# An antibody interface on a charged helical surface

A helical surface that mixes arginine, lysine and histidine with small hydrophobic side chains poses a particular chemical problem: covering it displaces water from polar groups, which then need new partners. Here that surface belongs to a peptide ABC transporter substrate-binding protein from Oscillatoria sp. FACHB-1406, possibly a single domain of it, and the binder is an antibody Fv. All complexes are computed models, so every binding outcome is a prediction and not a measurement.

Target sequence: MTTPNAPENSEKTGQLVPSPAFHPEVVKITIIGSPQAVKATIHQLHRLGFAEVTLWSPLQPTGKLNEVISLLVRKIWLR

Starting Fv: VH: QVQLKQSGAELMKPGASVKISCKATGYTLTDYAMEWVKQRPGHGLEWIGEIFPALGITNYNEKFKGKATLTADTSSNTAYMQLSSLTSEDSAVYYCARDEFFDYNGNYHLGMDFWGQGTSVTVSS VL: DIQLTQSPASLSASVGETVTITCRASGNVRNFLAWYQQKQGKSPQLLVYNANNLADGVPSRFSGSGSGTQYSLKINSLQPEDFGNYYCQHSYGLPLTFGGGTKLELK

Folding the sequences together gives this model.
Amino acid sequence: MTTPNAPENSEKTGQLVPSPAFHPEVVKITIIGSPQAVKATIHQLHRLGFAEVTLWSPLQPTGKLNEVISLLVRKIWLR
Amino acid sequence: QVQLKQSGAELMKPGASVKISCKATGYTLTDYAMEWVKQRPGHGLEWIGEIFPALGITNYNEKFKGKATLTADTSSNTAYMQLSSLTSEDSAVYYCARDEFFDYNGNYHLGMDFWGQGTSVTVSS
Amino acid sequence: DIQLTQSPASLSASVGETVTITCRASGNVRNFLAWYQQKQGKSPQLLVYNANNLADGVPSRFSGSGSGTQYSLKINSLQPEDFGNYYCQHSYGLPLTFGGGTKLELK
């Protein structure tokens, strides 16, 4: 639900005051490795509070032997 | 079929150390995390810590840092917990338990789905 | 740390009754909550994971529900083999913690 709270209030003075604005950007994080390594890394990132395990895409083969990929897409707010 | 077989009961003197084994069959140890849980008589369940054998990384409950050391031997498919400087408060049943799996569709599950039979440790004077 | 408070601590019920056990978390656990049954002298066994998913082999008379900080385990049509201890446990970050347990005695 939440949008950035970057209201423009600079017009209330006779001087232009730049307002910092937060902009949404998308960061894509990929994990590539053996199924065991990818699973364990996602699980540890969950434990550390980086990202919940459910936010990662299902594991997909890359076409290389014993190698899978998973994707996490995050929206971040930058100044 | 998944099984976790723990080493047998231990009668220990105060100040000693004990190492409990947990041998996994029916799955590869590096595919899951392994949790360790303490249960004292008449008390509930207490999480000691976990090991991620694929990464060689451990997370400990602060209450058990310095008391418990978790290791894994992937060649024997066996996890271990060592308890040091034993006191009467360490008398308990200790369980290993497998945590987390993916279903066929790749969805994650978090739960201790298979448990060892428990290892009773008794610390006497 | 997230603490889990189970209630009731104990209850007695007759075969055929429906019982509900609750688990309140001190912080939002985002449905990363499991329920275990432990019969006397046995290892715990997983009943429910992710708040509302039954583990393999668990009878459909068991169900889990809840979200946020409030979760429940319901047992419909209680059977003699259902008595024992029940624990909730969260997996939302470190440390993992268990509820204090609920002893279900067959009346």

Binder residues carry the prefix H: for the heavy chain or L: for the light chain, numbered sequentially along each, while target residues have no prefix. Each variant is built on, and compared with, the best design so far, called the template.

At the start, R47 forms salt bridges with H:E35, H:E50 and H:D99 and lies against L:L94 and L:L96. The heavy chain covers the helical stretch from Q36 to Q44, and the light chain reaches H46 and the loop residue E52.

## The rim and the helical face

The first variant combines H:G106S in CDR-H3 with L:F32Y in CDR-L1. The glycine grazes P58, and the phenylalanine rests against H46, E52, V53 and T54. The pair scores above the start and becomes the template. Serine packs against P58, while tyrosine gives up V53 but hydrogen-bonds to E52 and T54. A hydroxyl plausibly suits this polar rim, although either replacement could supply the gain.

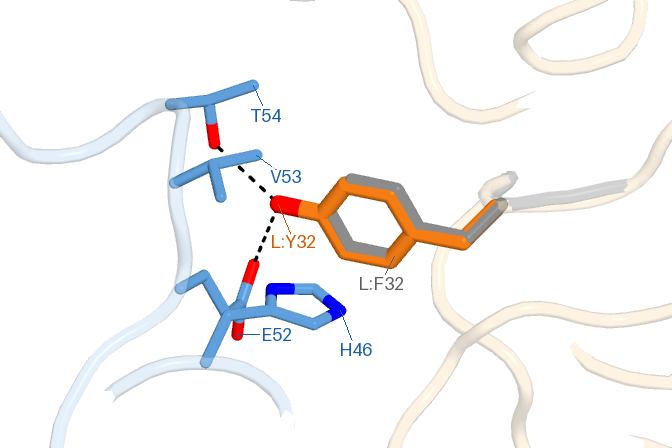
L:F32Y beside H46, E52, V53 and T54, with the old side chain gray, the new one orange and target residues blue. Each close-up shows one of several predicted models, with close polar atoms joined by dashes; the text goes by what most predictions agree on, which may be fewer bonds.

H:E50L changes the CDR-H2 glutamate paired with R47, and L:G93T changes a CDR-L3 glycine that brushes H46 and R47. This variant is expected to be a far weaker binder. It has no reliable modeled placement, but leucine cannot compensate the arginine's charge, which is a likely cost.

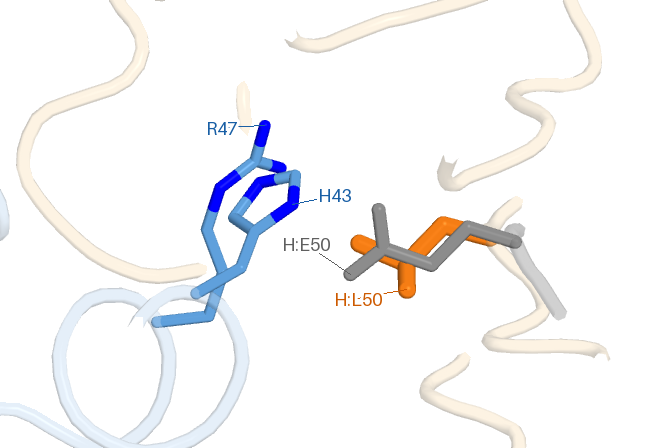
H:E50L with H43 and R47.

H:F52N and H:F102L remove two rings, one in CDR-H2 lying on H43 and Q44, the other in CDR-H3 lying on K39. The result scores below the template. Asparagine contacts A40 and hydrogen-bonds to its backbone, while leucine reaches K39 and L59. New hydrogen bonds from H:D31 to K39 and H:E50 to H43 apparently do not repay the lost aromatic surface.

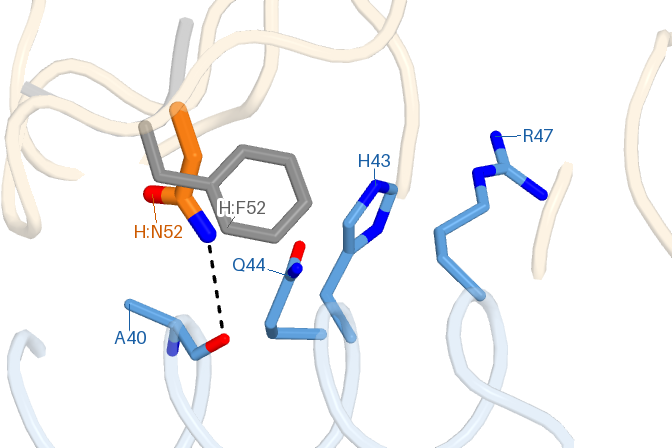
H:F52N among A40, H43, Q44 and R47.

H:F52Y alters the same ring over H43 and Q44, together with H:I57V, at the fringe of Q44, and H:Y104D, at a position without lasting contact. Weaker binding is expected. Tyrosine adds A40, valine settles against Q44, and the L:S91 backbone bonds to R47, so the contacts do not explain the decline.

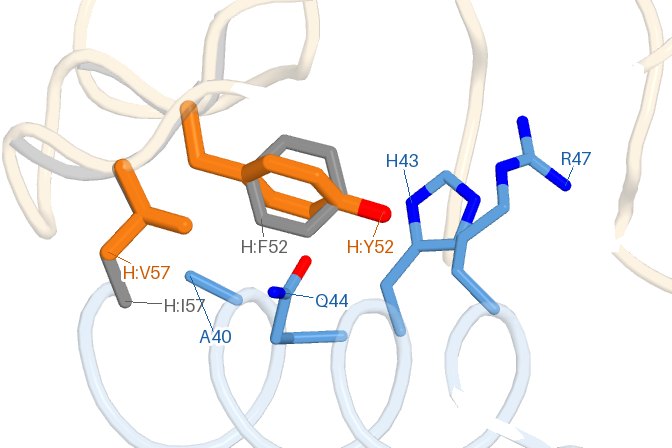
H:F52Y and H:I57V facing A40, H43, Q44 and R47.

## Around R47

H:E50W and L:L94Y replace a salt-bridge partner and a packing partner of R47, while H:E100Q changes a residue with no persistent contact. The variant scores far below the template and cannot be positioned with confidence. Lost charge and crowding by two large rings are both plausible causes.

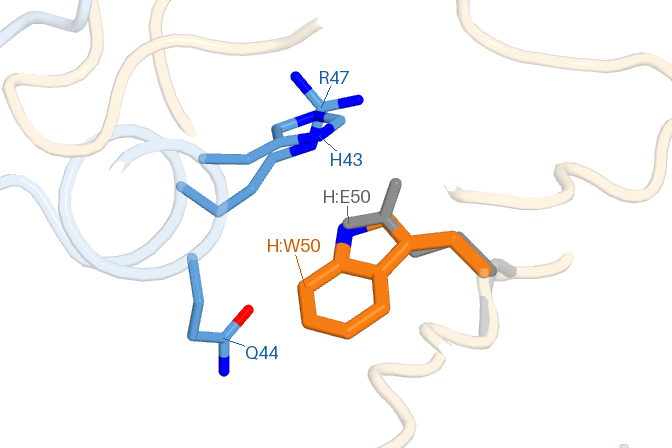
H:E50W, overlaid on the template's pose, near H43, Q44 and R47.

H:E50M and L:L96W likewise replace the bridging glutamate and a leucine that lines R47. A much weaker binder is predicted. Both new side chains still touch the arginine, but the salt bridge is gone, as are the H:N59 bond to Q44 and the H:L110 contact with V53. Nonpolar enclosure seems a poor substitute for charge pairing.

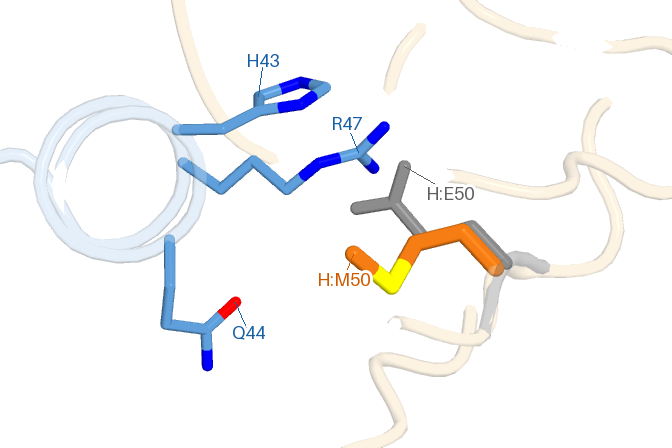
H:E50M beside H43, Q44 and R47.

H:S106W, L:R30Y and L:L94D act on the serine against P58, the arginine bridged to E52 and the leucine against R47. Together they score far below the template, leaving no trustworthy model of the complex. Added bulk, a lost ion pair or lost hydrophobic cover could each contribute.

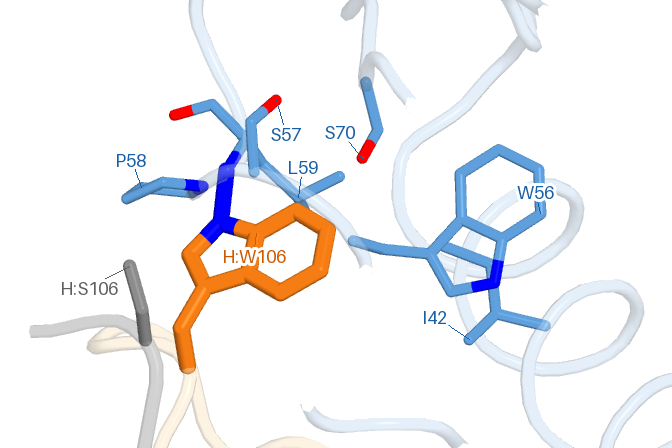
H:S106W with I42, W56, S57, P58 and L59.

H:D31E lengthens a CDR-H1 acid that skims Q36 and K39, and L:L94E exchanges the leucine flanking R47. This variant is expected to bind more weakly. H:E31 only grazes Q36, and L:E94 hardly meets R47. The light chain appears to surrender packing without gaining a salt bridge.

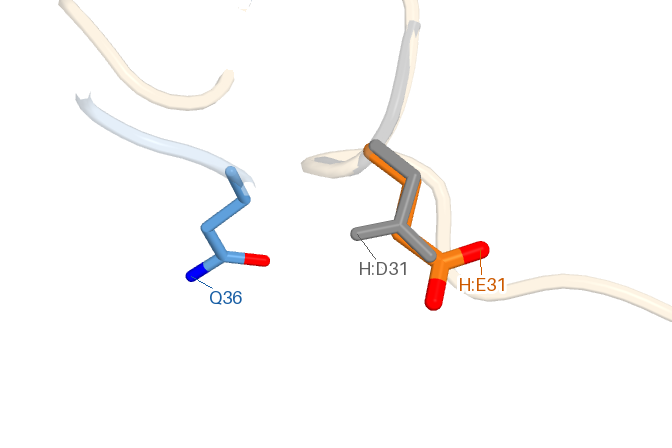
H:D31E next to Q36.

## CDR-H1 and the CDR-H3 flank

H:D31Y, H:A33D and H:F52E affect, respectively, faint contacts with Q36 and K39, a faint contact with H43, and the ring covering H43 and Q44. The combination scores far below the template, and its placement is uncertain. Burying new acids near the existing acidic cluster may be costly, especially with the ring gone.

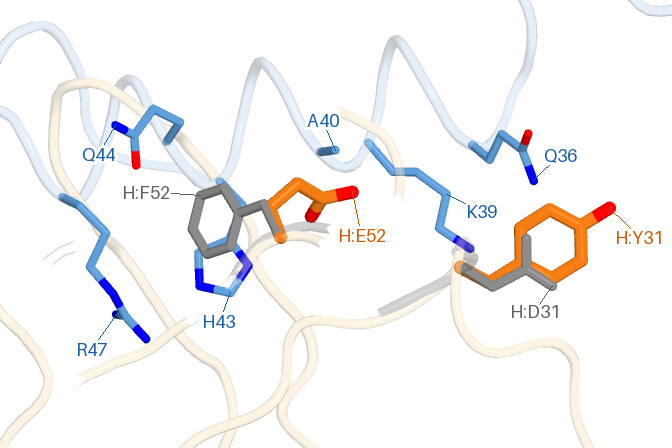
H:F52E and H:D31Y, superposed on the template's pose, along Q36, K39, A40, H43, Q44 and R47.

H:Y108R replaces a CDR-H3 tyrosine resting on V53, T54 and W56. It comes with H:D31T and L:G93A, at positions that lightly touch Q36 and K39, and H46 and R47, respectively. The predicted binding is weaker. Threonine packs against Q36, but arginine finds no stable partner, and neighboring binder residues lose packing on P58, V53 and T54. A cation probably suits this largely nonpolar patch poorly.

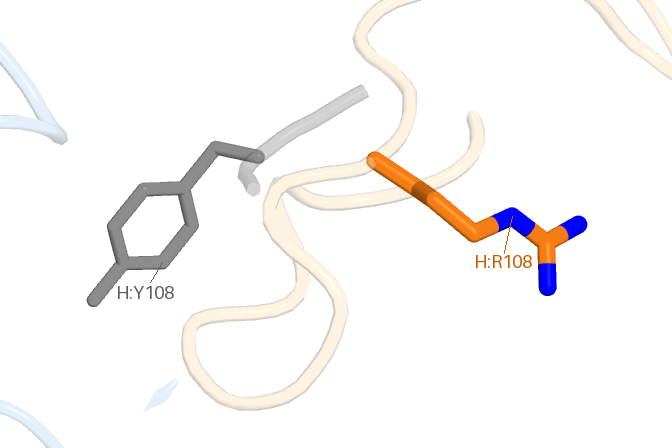
H:Y108R, with the old binder laid onto the new pose and no target residue near enough to draw.

H:T30Y, H:D31N and H:E50Q change a hydrogen-bond partner of Q36, its neighbor skimming Q36 and K39, and the glutamate bridged to R47. The variant scores far below the template and yields no dependable pose. Glutamine keeps roughly the shape of glutamate, which suggests that the charge matters, though the CDR-H1 replacements may share the blame.

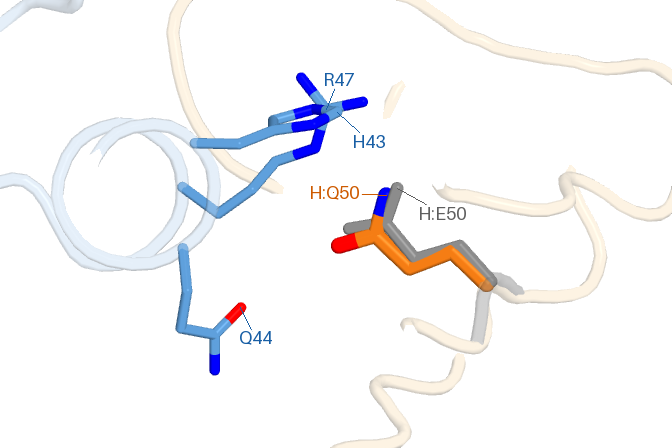
H:E50Q, placed on the template's pose, with H43, Q44 and R47.

H:E100T, H:Y108V and L:R30H replace an unengaged glutamate, the tyrosine on V53, T54 and W56, and the arginine paired with E52. This set scores about level with the template and is not carried forward. Threonine hydrogen-bonds to H43 and, through its backbone, to K39, while valine packs against K39 and I42. These and other new contacts may offset the loss of the E52 salt bridge and the P58 contact.

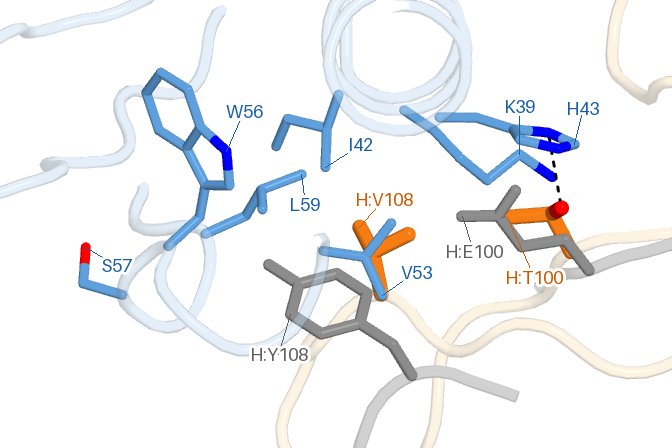
H:Y108V and H:E100T amid K39, I42, H43, V53 and W56.

## The heavy-chain loops around H43

H:F52Y now accompanies H:S106F and L:G93K, changing the ring on H43 and Q44, the serine on P58 and the glycine near H46 and R47. The variant scores below the template. Tyrosine keeps the ring's contacts, phenylalanine meets L59 instead of P58, and lysine makes no lasting contact. Placing a lysine near R47 may be unfavorable, but the contacts reveal no clear cause.

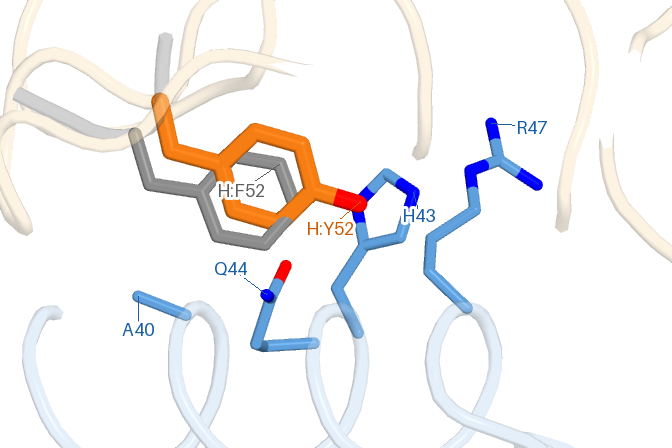
H:F52Y against A40, H43, Q44 and R47.

H:I57L changes the isoleucine that brushes Q44, and H:D99T changes the CDR-H3 aspartate that touches H43 and bridges to R47. The result is expected to be a weaker binder. Leucine packs against Q44 and threonine retains H43, but position 99 no longer offers R47 a polar partner, the likeliest loss.

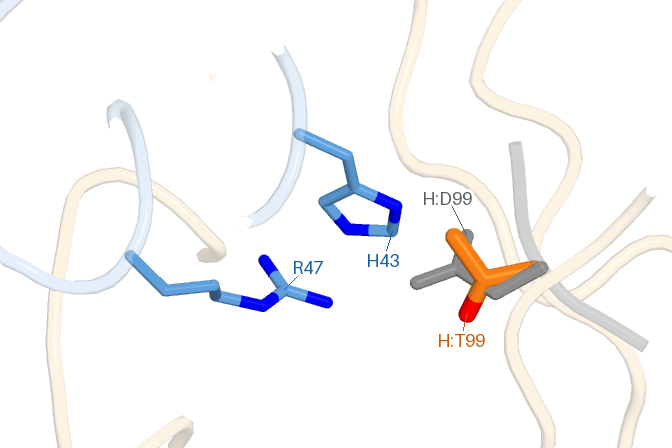
H:D99T with H43 and R47.

H:F52Y, H:D99Q and H:Y108W together alter the ring on H43 and Q44, the aspartate at H43 and R47, and the tyrosine on V53, T54 and W56. This variant scores above the template and takes its place. H:Y52 adds A40 and a hydrogen bond to H43, a bond absent from the earlier tyrosine variants. Glutamine still touches H43 and hydrogen-bonds to R47, suggesting that a neutral side chain can serve here if it reaches the arginine.

Tryptophan spans K39, I42, H43 and V53 and bonds to the V53 backbone. Elsewhere, H:F101 gains A40 and L:L94 forms a backbone-to-backbone hydrogen bond with R47, while some packing on P58, V53 and T54 is lost. Closer engagement of the helix probably explains the gain, which belongs to the combination.

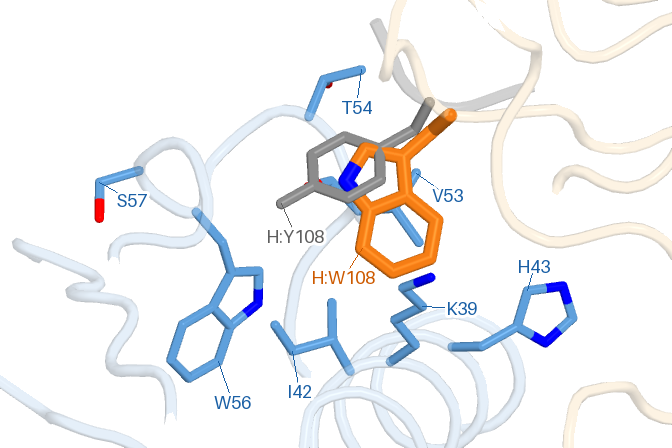
H:Y108W among K39, I42, H43, V53, T54 and W56.

On this template, H:Y52D, H:F101M and L:G93D replace the tyrosine over A40, H43 and Q44, the phenylalanine over K39, A40 and H43, and the glycine bordering H46 and R47. Far weaker binding is expected, and the complex cannot be modeled reliably. Stripping two rings from H43 while adding acids is a plausible reason.

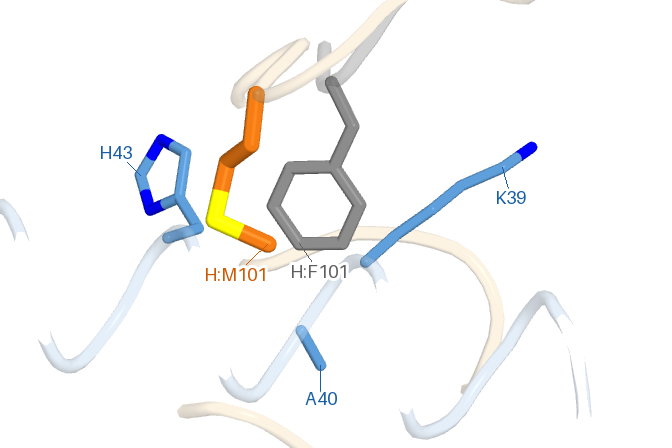
H:F101M, overlaid on the template's pose, beside K39, A40 and H43.

## The interface as a whole

The best design carries H:F52Y, H:D99Q, H:G106S, H:Y108W and L:F32Y. It scores far above the start, and its interface is predicted with confidence.

Final Fv: VH: QVQLKQSGAELMKPGASVKISCKATGYTLTDYAMEWVKQRPGHGLEWIGEIYPALGITNYNEKFKGKATLTADTSSNTAYMQLSSLTSEDSAVYYCARQEFFDYNSNWHLGMDFWGQGTSVTVSS VL: DIQLTQSPASLSASVGETVTITCRASGNVRNYLAWYQQKQGKSPQLLVYNANNLADGVPSRFSGSGSGTQYSLKINSLQPEDFGNYYCQHSYGLPLTFGGGTKLELK

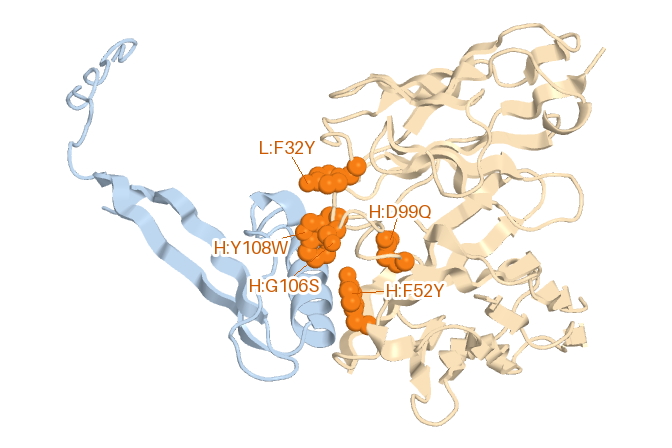
The final complex, with the target pale blue, the binder pale orange and side chains that differ from the start as orange spheres.

The predictions favor a binder that surrounds R47 with acids at H:35 and H:50, a polar partner at H:99, and leucines at L:94 and L:96. Around H43 they favor aromatic cover from H:52, H:101 and H:108, with tyrosine and tryptophan also supplying hydrogen bonds. At the rim, the best design meets E52 with tyrosine at L:32 and arginine at L:30, although loss of that arginine can apparently be offset.

The predictions argue most consistently against replacing H:E50, since every variant lacking it scores far below its template. They also disfavor acids at H:52 or L:94 and arginine at H:108. Because every variant combines replacements, these preferences remain inferences, but they suggest that this basic helix needs acids placed where they can pair, with uncharged packing surfaces around them.